Residue swaps in a nanobody against a DUF6948 domain-containing protein

Our target is the DUF6948 domain-containing protein from Alphaproteobacteria, possibly one domain of a longer chain, and its sequence is: MTEQTQTTHPEVGKYCIIRTYSAGVHAGTVAQVSADWHQVTLNASRRIWRWEGAFTLSAVSQTGIDIETSRVAVVVPVIYLNDVIEIIPTTSQARATIEAAHG
The binder is a nanobody, numbered sequentially along the chain shown, and it started as: EVQLQESGGGLVQAGGSLRLSCAASGSLSGAYLMGWYRQAPGKQREVVAVISSSGSAYYVDSVKGRFTISRDNAKNTVYLQMNSLKPEDTAVYYCNVLWKTPSGSSEWGKGTLVTVSS

Here is the predicted structure of the unmutated complex.
Amino acid sequence: MTEQTQTTHPEVGKYCIIRTYSAGVHAGTVAQVSADWHQVTLNASRRIWRWEGAFTLSAVSQTGIDIETSRVAVVVPVIYLNDVIEIIPTTSQARATIEAAHG
Amino acid sequence: EVQLQESGGGLVQAGGSLRLSCAASGSLSGAYLMGWYRQAPGKQREVVAVISSSGSAYYVDSVKGRFTISRDNAKNTVYLQMNSLKPEDTAVYYCNVLWKTPSGSSEWGKGTLVTVSS
């Protein structure tokens, strides 16, 4: 089957950090990505208000955040994000730090 | 360099229990987050349970109420008590220790297989 004209976004089903233009940074399991990649639906999403323990989102995606000092919002079952500019898959340990952080 | 060795895996009937151990070859002083991850065939490695240096524990929803993570600092060991096991818990279980060093380094064990038969 040729898939060159119709593809599911490769990150659907994966836990990712999502950076938006003006709605902050979020992490959750990607449920859907629009064809133009600007809209993302996340399941079990948490907004990361402040991350400590890593300087950049690239580092956060690999090694996670400081659970004790970072500020991560309570989980929401689903969020619909607009104006997405980055979709960054995480390692499983980075995911664990984001999920374990206090709300 | 600290090395991690998992043990306690095996074959168990649904409803049964297993206790996994992760022994470190050296001090876990400076470890920030430690815990258990699992990977079933054809799937990505996922978090199961983690415990912070302060003793706060986090569990993925599918294991809450059934699994308990604990640590024994004197023995440099992390445990996972797994009760009420289900076939969907079948996976290779890996121990991970995340260090709060400047590099943010982590260490993985080699894994222990848990098979839950119906």
């Amino acid at each position: 089957m040729t898939e060159q004209t119709q593809t599911t976004h490769p990150e659907v089903g994966k836990y990712c950090i999502i950076r938006t233009y003006s709605a902050g940074v979020h992490a959750g399991t990607v449920a859907q990505v629009s064809a133009d990649w600007h809209q993302v639906t996340l399941n079990a999403s948490r907004r990361i208000w402040r991350w400590e323990g890593a300087f950049t989102l690239s580092a956060v995606s690999q090694t996670g955040i400081d659970i004790e000092t970072s500020r991560v919002a309570v989980v929401v079952p689903v969020i619909y994000l607009n104006d997405v500019i980055e979709i960054i898959p995480t390692t499983s340990q980075a995911r664990a730090t984001i999920e374990a952080a206090h709300g | 360099e600290v090395q991690l060795q998992e043990s306690g895996g095996g074959l168990v009937q649904a409803g049964g229990s297993l206790r996994l151990s992760c022994a470190a070859s050296g001090s876990l002083s400076g470890a920030y987050l430690m815990g258990w991850y699992r990977q079933a065939p054809g799937k990505q490695r996922e978090v199961v349970a983690v415990i912070s240096s302060s003793g706060s524990a986090y569990y993925v929803d599918s294991v809450k109420g059934r699994f308990t993570i604990s640590r024994d600092n004197a023995k440099n060991t992390v445990y996972l008590q797994m009760n009420s096991l289900k076939p969907e818990d079948t996976a290779v279980y890996y121990c991970n220790v995340l260090w709060k060093t400047p590099s943010g380094s982590s260490e993985w064990g080699k894994g222990t297989l848990v098979t839950v038969s119906s």
Nobody has measured binding here; every structure and every effect I describe was computed by a structure prediction model.

The first design carried two swaps, L33N in CDR1 and S52G in CDR2. In the starting binder, Leu33 made only light contact with the target's Ile67, Ala96 and Thr97, and Ser52 just grazed the target's Glu68. Introduce L33N and S52G together, and what you got was a predicted improvement in binding. The new Asn33 side chain hydrogen-bonded to the backbone of the target's Ile65 and Ile67 and rested against Ile67, while Gly52 kept only slight contact with Ile67 and Glu68. The whole pose shifted too: the binder's Val50 now met Ile67, and the backbone of Ser54 hydrogen-bonded to Glu68. A likely reason is that asparagine can hydrogen-bond where leucine cannot, but the two swaps were never separated. Both were carried forward, and this pair became the template.

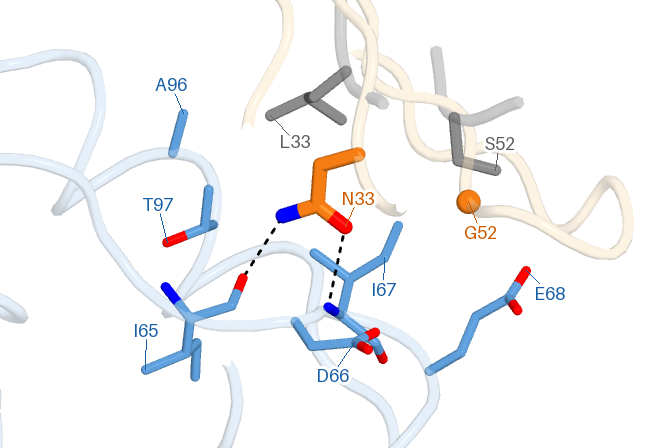
Close-up of L33N and S52G, with the old side chains in gray, the new ones in orange and the target's Ile65, Asp66, Ile67, Glu68, Ala96 and Thr97 in blue. These views use one predicted model apiece and draw its polar contacts as dashes; some don't hold up in repeat predictions, and the text doesn't count them.

Next came a single swap, Y58F, at the far end of CDR2. Tyr58 lay against the target's Glu99 and Ala100, and the swap removed its hydroxyl while keeping the ring. Y58F likely made the binder, relative to the template, neither tighter nor looser, according to the model. Phe58 still sat against Ala100, though the contact with Glu99 was no longer listed. The ring probably does most of the work here, and the hydroxyl little. The template stayed as it was.

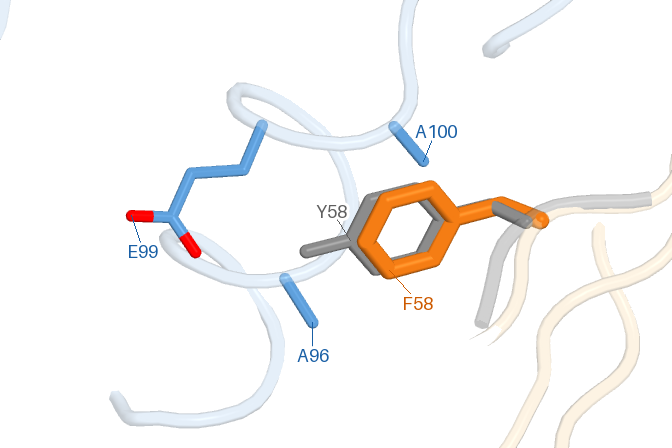
Close-up of Y58F, with the target's Ala96, Glu99 and Ala100.

The following design kept Y58F and added Y32F in CDR1, so two tyrosines lost their hydroxyls at once. In the template, Tyr32 lay against the target's Gly53 and Asp66, and Tyr58 against Glu99 and Ala100. Flagging Y32F with Y58F — predicted to be probably indistinguishable from the template. Phe32 held on to Gly53 and Asp66 and also touched Ile65, while Phe58 kept both of its neighbors. With both rings still in place, the contacts hardly changed, which fits the flat result. Neither swap was carried forward.

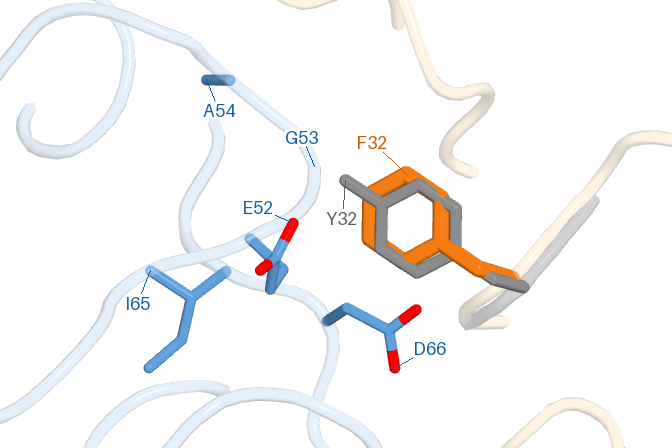
Close-up of Y32F, with the target's Glu52, Gly53, Ala54, Ile65 and Asp66.

Then G52K in CDR2 was paired with S105Y in CDR3. Gly52 made slight contact with the target's Ile67 and Glu68, and Ser105 brushed the target's Thr63. On paper, a lysine near a glutamate sounds attractive, since their charges are opposite. As far as binding the target goes, the pair was predicted to be strongly detrimental. The model could not settle on a way for this design to sit on the target, so there are no new contacts to read. Both swaps put a much larger side chain where a small one had been, which may be the trouble, but we can't say which of them did the damage. The template was kept.

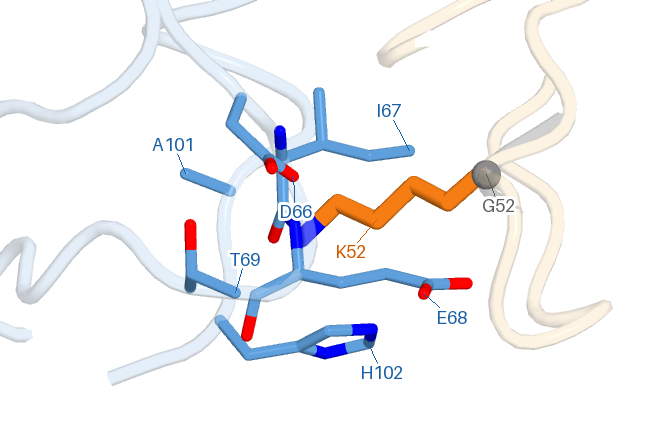
Close-up of G52K, with the variant laid onto the earlier design's pose and the target's Asp66, Ile67, Glu68, Thr69, Ala101 and His102 drawn.

Lysine came back at the same spot in the next design, this time as G52K with S53K, two neighbors in CDR2. Gly52 was as before, and Ser53 hydrogen-bonded to the target's Glu68 through both its backbone and its side chain. Introduce G52K and S53K, and what you got was a steep predicted decline in binding. Once more the model gave no dependable placement. Two positive charges near Glu68 evidently weren't enough to rescue the design, and the added bulk is a plausible culprit, though the swaps came together. The template was unchanged.

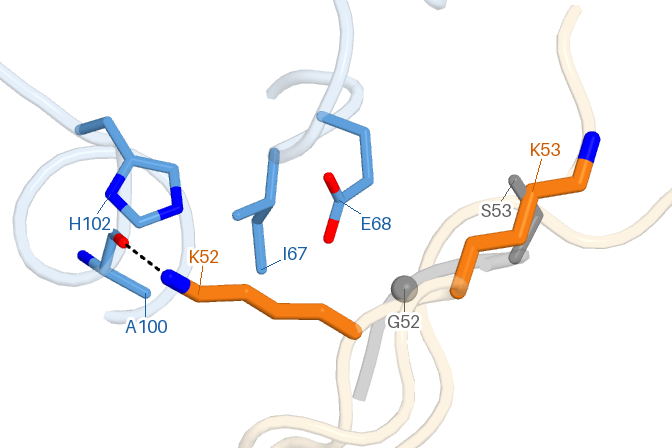
Close-up of G52K and S53K, with the target's Ile67, Glu68, Ala100 and His102.

We stay in CDR2 for S56Y. Ser56 was devoted to the target's Glu68: it touched that residue and hydrogen-bonded to it through both backbone and side chain. S56Y likely made the binder, relative to the template, a tighter binder, by the model's estimate. Tyr56 kept the backbone hydrogen bond to Glu68, and its side chain spread over Ile67, Glu68 and His102 and hydrogen-bonded to the backbone of Ala100. Two contacts elsewhere dropped away, Gly55's backbone hydrogen bond to Glu68 and Asn96's contact with Gln93. The likely gain is size: a large aromatic side chain can cover target surface that serine can't reach. S56Y was carried forward, so the template now had Asn33, Gly52 and Tyr56.

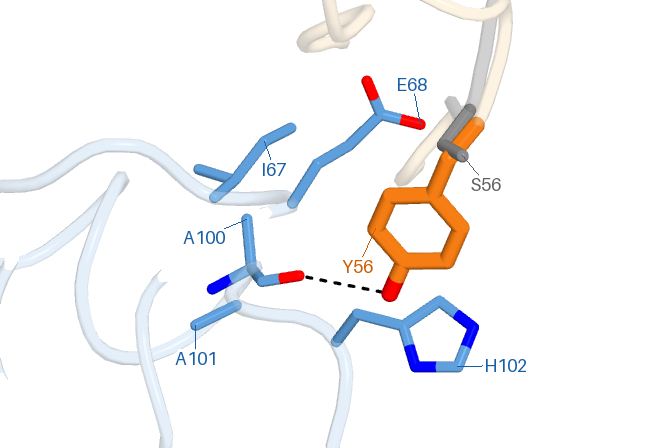
Close-up of S56Y, with the target's Ile67, Glu68, Ala100, Ala101 and His102.

What about something between serine and tyrosine? The next swap was Y56T, which gave up the ring and its contacts with the target's Ile67 and His102, along with the hydrogen bond to the backbone of Ala100. Flagging Y56T — probably looser than the template, as modelled. Thr56 fell back on Glu68 alone, touching it and hydrogen-bonding to it through both backbone and side chain. Threonine is probably just too small to replace what the tyrosine covered. The template kept Tyr56.

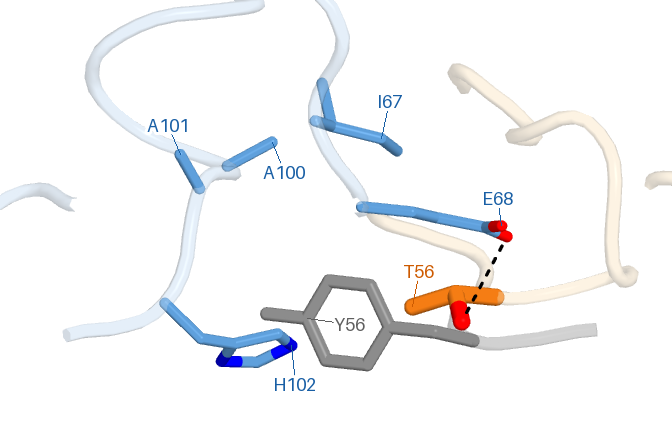
Close-up of Y56T, with the target's Ile67, Glu68, Ala100, Ala101 and His102.

The same position was changed again in Y56V, now together with G104E in CDR3. Tyr56 had the contacts we've just heard, and Gly104 sat lightly near the target's Ala54, Ala59 and Thr63. As far as binding the target goes, this pair was predicted to be detrimental. Val56 kept its backbone hydrogen bond to Glu68 and some contact with that residue, and Glu104 found no lasting partner. Pro102 also lost its backbone hydrogen bond with the target's Phe55. Valine has neither the reach nor the polar group of tyrosine, which may account for part of the loss, but the share owed to G104E is unknown. Neither swap was kept.

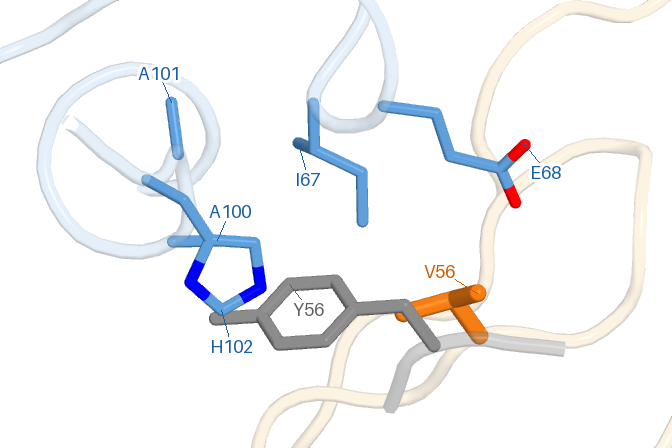
Close-up of Y56V, with the target's Ile67, Glu68, Ala100, Ala101 and His102.

Back to position 53, with S53N on its own. Ser53 used both its backbone and its side chain to hydrogen-bond to the target's Glu68. Introduce S53N, and what you got was no predicted shift in binding. Asn53 held the backbone hydrogen bond but not the side-chain one, and the backbone of neighboring Gly55 picked up a hydrogen bond to Glu68. That new bond may have offset the lost one. The template still had Ser53.

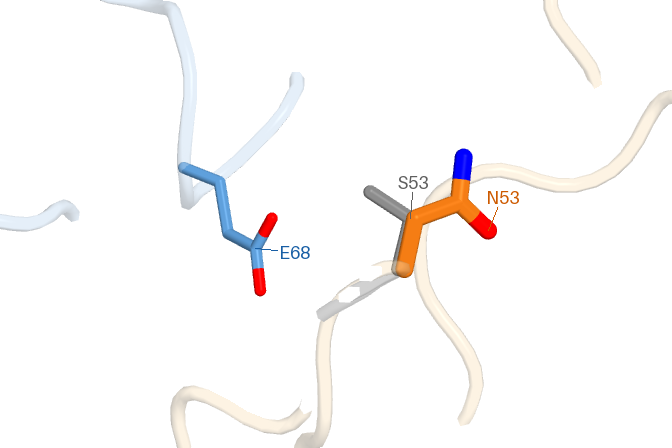
Close-up of S53N, with the target's Glu68.

Position 56 had one more polar candidate, Y56Q. Glutamine is longer than threonine and can hydrogen-bond, but it has no ring. Again, what was at stake was the contact with the target's Ile67, Glu68 and His102 and the hydrogen bond to the backbone of Ala100. Y56Q likely made the binder, relative to the template, a looser binder, the model predicted. Gln56 touched only Glu68 and kept its backbone hydrogen bond there, and Pro102 again lost its backbone hydrogen bond with Phe55. Polarity and length apparently don't stand in for an aromatic ring here. Tyr56 stayed.

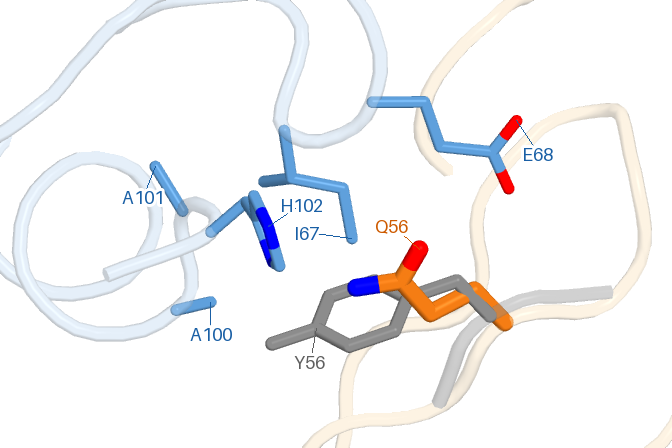
Close-up of Y56Q, with the target's Ile67, Glu68, Ala100, Ala101 and His102.

Now a clean look at position 52, with G52Q alone. Gly52 still made only slight contact with the target's Ile67 and Glu68. Flagging G52Q — probably far looser than the template, by prediction. And yet Gln52 looked busy: its side chain hydrogen-bonded to the backbone of Ile65 and Ile67 and lay against Ile67. Those are the same partners Asn33 had been using, and Asn33 lost both of its hydrogen bonds as the pose shifted. Perhaps the larger side chain simply displaced a better arrangement. The template kept Gly52.

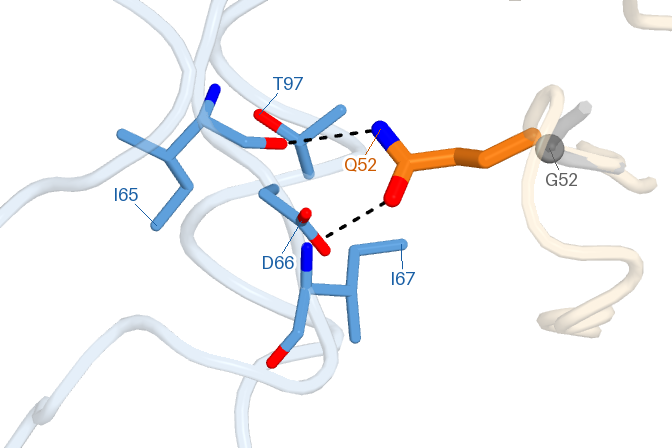
Close-up of G52Q, with the old binder laid onto the new pose and the target's Ile65, Asp66, Ile67 and Thr97 drawn.

Next door but one, the swap was S54A. Ser54 hydrogen-bonded to the target's Glu68 through backbone and side chain, and alanine can do only the first. As far as binding the target goes, S54A was predicted to be neutral. Ala54 kept the backbone hydrogen bond. Ser53's side-chain bond and Tyr56's backbone bond to Glu68 went missing as well, still with no visible cost. Glu68 is touched by several binder residues, so any single bond to it may count for little. The template did not change.

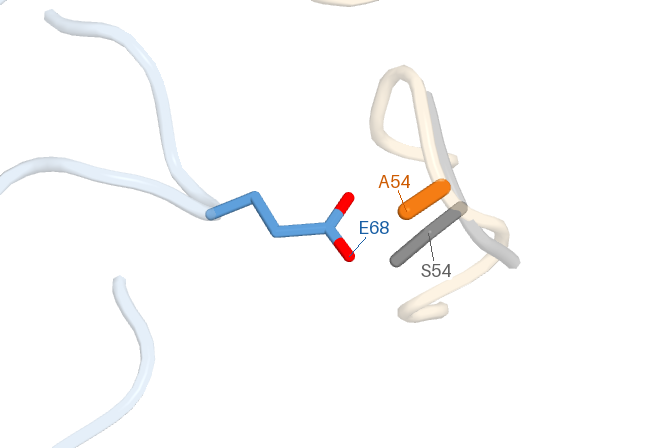
Close-up of S54A, with the target's Glu68.

Then three swaps at once: Y32Q in CDR1, S53N in CDR2 and L98G in CDR3. Tyr32 lay against the target's Gly53, Ile65 and Asp66, Ser53 was bonded to Glu68, and Leu98 rested on Thr63 and Gly64. Introduce all three, and what you got was a predicted improvement in binding. That came despite smaller contacts: Gln32 touched only Asp66, Asn53 kept just its backbone hydrogen bond to Glu68, and Gly98 only skimmed Gln93. Elsewhere, Tyr58 now met Glu99 and Asn96 met Gln93. S53N had looked flat by itself, but the trio was never split, and the contacts don't clearly explain the gain. All three swaps were carried forward into the template.

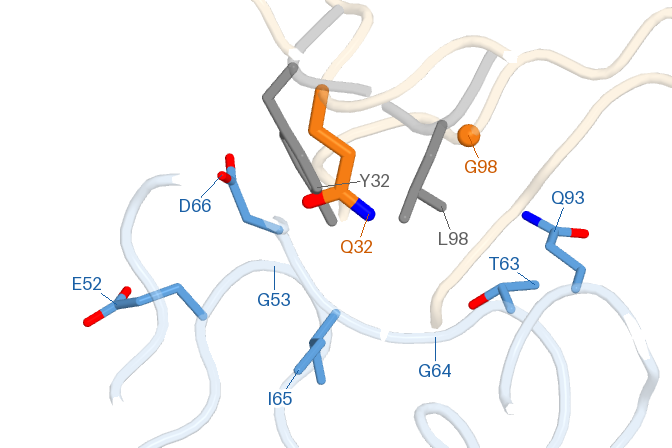
Close-up of Y32Q and L98G, with the target's Glu52, Gly53, Thr63, Gly64, Ile65, Asp66 and Gln93.

Another trio followed: G52N and Y58S in CDR2, with T101V in CDR3. Gly52 made its usual slight contact, Tyr58 lay against the target's Glu99 and Ala100, and Thr101 grazed Gly53 and Ala54. The three together likely made the binder, relative to the template, a much looser binder in the model's view. It offered no trustworthy pose, so there is nothing to read from the new side chains. The loss of Tyr58's ring and the added bulk at 52 are both suspects, and neither can be singled out. The template stood.

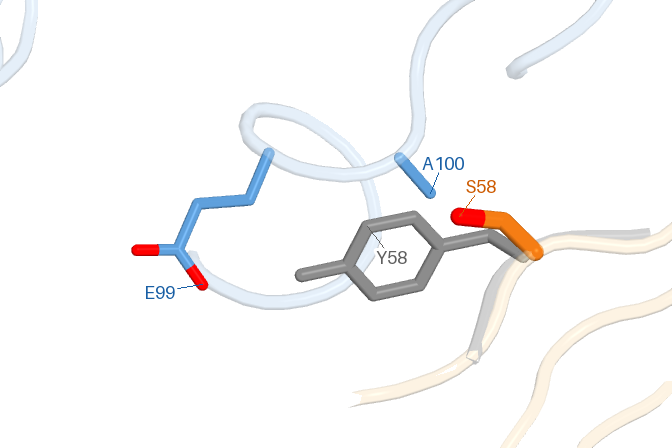
Close-up of Y58S, with the variant laid onto the earlier design's pose and the target's Glu99 and Ala100 drawn.

CDR2 then took three swaps of its own, G55D, Y56S and Y58R. Gly55 only skimmed the target's Glu68, Tyr56 had its broad set of contacts, and Tyr58 sat on Glu99 and Ala100. Flagging G55D with Y56S and Y58R — probably far looser than the template, on the computed evidence. Here too the binding pose could not be pinned down. Two aromatic rings vanished together, and an aspartate arrived near Glu68, which carries the same charge. Any of these could have hurt. None was kept.

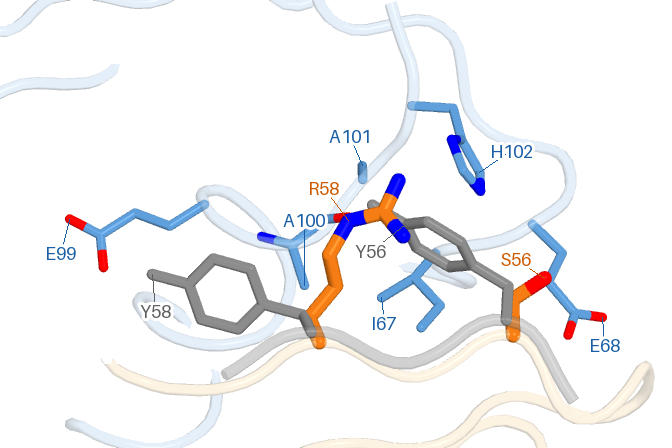
Close-up of Y56S and Y58R, with the target's Ile67, Glu68, Glu99, Ala100, Ala101 and His102.

The last swap was G98R in CDR3, where Gly98 only skimmed the target's Gln93. As far as binding the target goes, G98R was predicted to be detrimental. This one is a puzzle, because Arg98 made plenty of contacts. Its side chain hydrogen-bonded to Thr63 and to the backbone of Gly53, Thr63 and Gly64, and it also lay against Thr63, Gly64 and Ile65. The contacts don't explain the decline. Gly98 stayed.

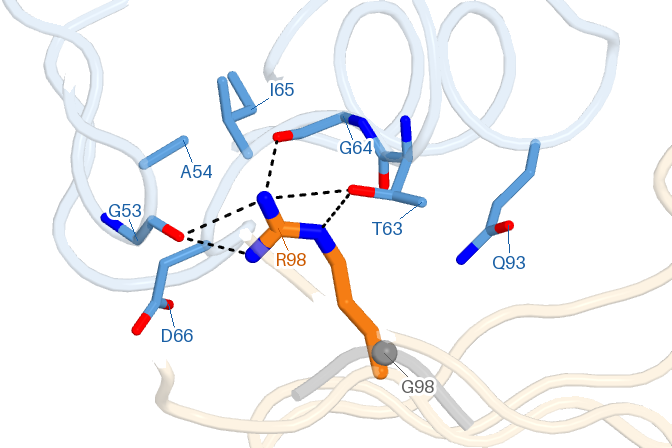
Close-up of G98R, with the target's Gly53, Ala54, Thr63, Gly64, Ile65, Asp66 and Gln93.

So the best design overall was the one built from L33N, S52G, S56Y, Y32Q, S53N and L98G, predicted to bind far better than the starting nanobody, and its sequence is: EVQLQESGGGLVQAGGSLRLSCAASGSLSGAQNMGWYRQAPGKQREVVAVIGNSGYAYYVDSVKGRFTISRDNAKNTVYLQMNSLKPEDTAVYYCNVGWKTPSGSSEWGKGTLVTVSS

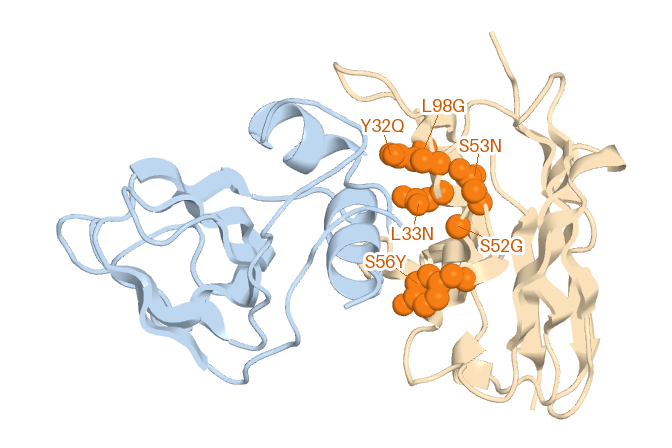
The whole final complex, with the target in pale blue, the binder in pale orange and the side chains that differ from the start as orange spheres.

What does this target want from a binder? The predictions favor a large aromatic residue at 56, and that is the firmest lesson. Tyrosine there covered Ile67, Glu68 and His102 and bonded to the backbone of Ala100, while threonine and glutamine each did worse alone, and valine did worse alongside another swap. At 52 they favor glycine. Glutamine alone was far worse, and lysine and asparagine failed in combinations, so bulk there is best avoided, even when it brings new hydrogen bonds.

At 33, a small polar side chain that can reach the backbone of Ile65 and Ile67 looks useful, though asparagine arrived together with Gly52. At 58, an aromatic ring seems to be enough, since phenylalanine matched tyrosine; serine and arginine appeared only in designs that failed for reasons we can't separate. Positions 53 and 54 near Glu68 look forgiving, with asparagine and alanine respectively costing nothing. Position 32 accepted phenylalanine, and glutamine as part of a winning trio. At 98, glycine is favored over arginine, a reminder that more contacts need not mean better predicted binding.

The rest of the final interface was never tested by a swap. Tyr37 and Val47 meet Ala96; Tyr37, Asn96, Ser106 and Trp108 gather around Gln93; and Pro102 pairs with Phe55. The cautious choice is to leave those alone, and to change one position at a time wherever the combinations left us guessing.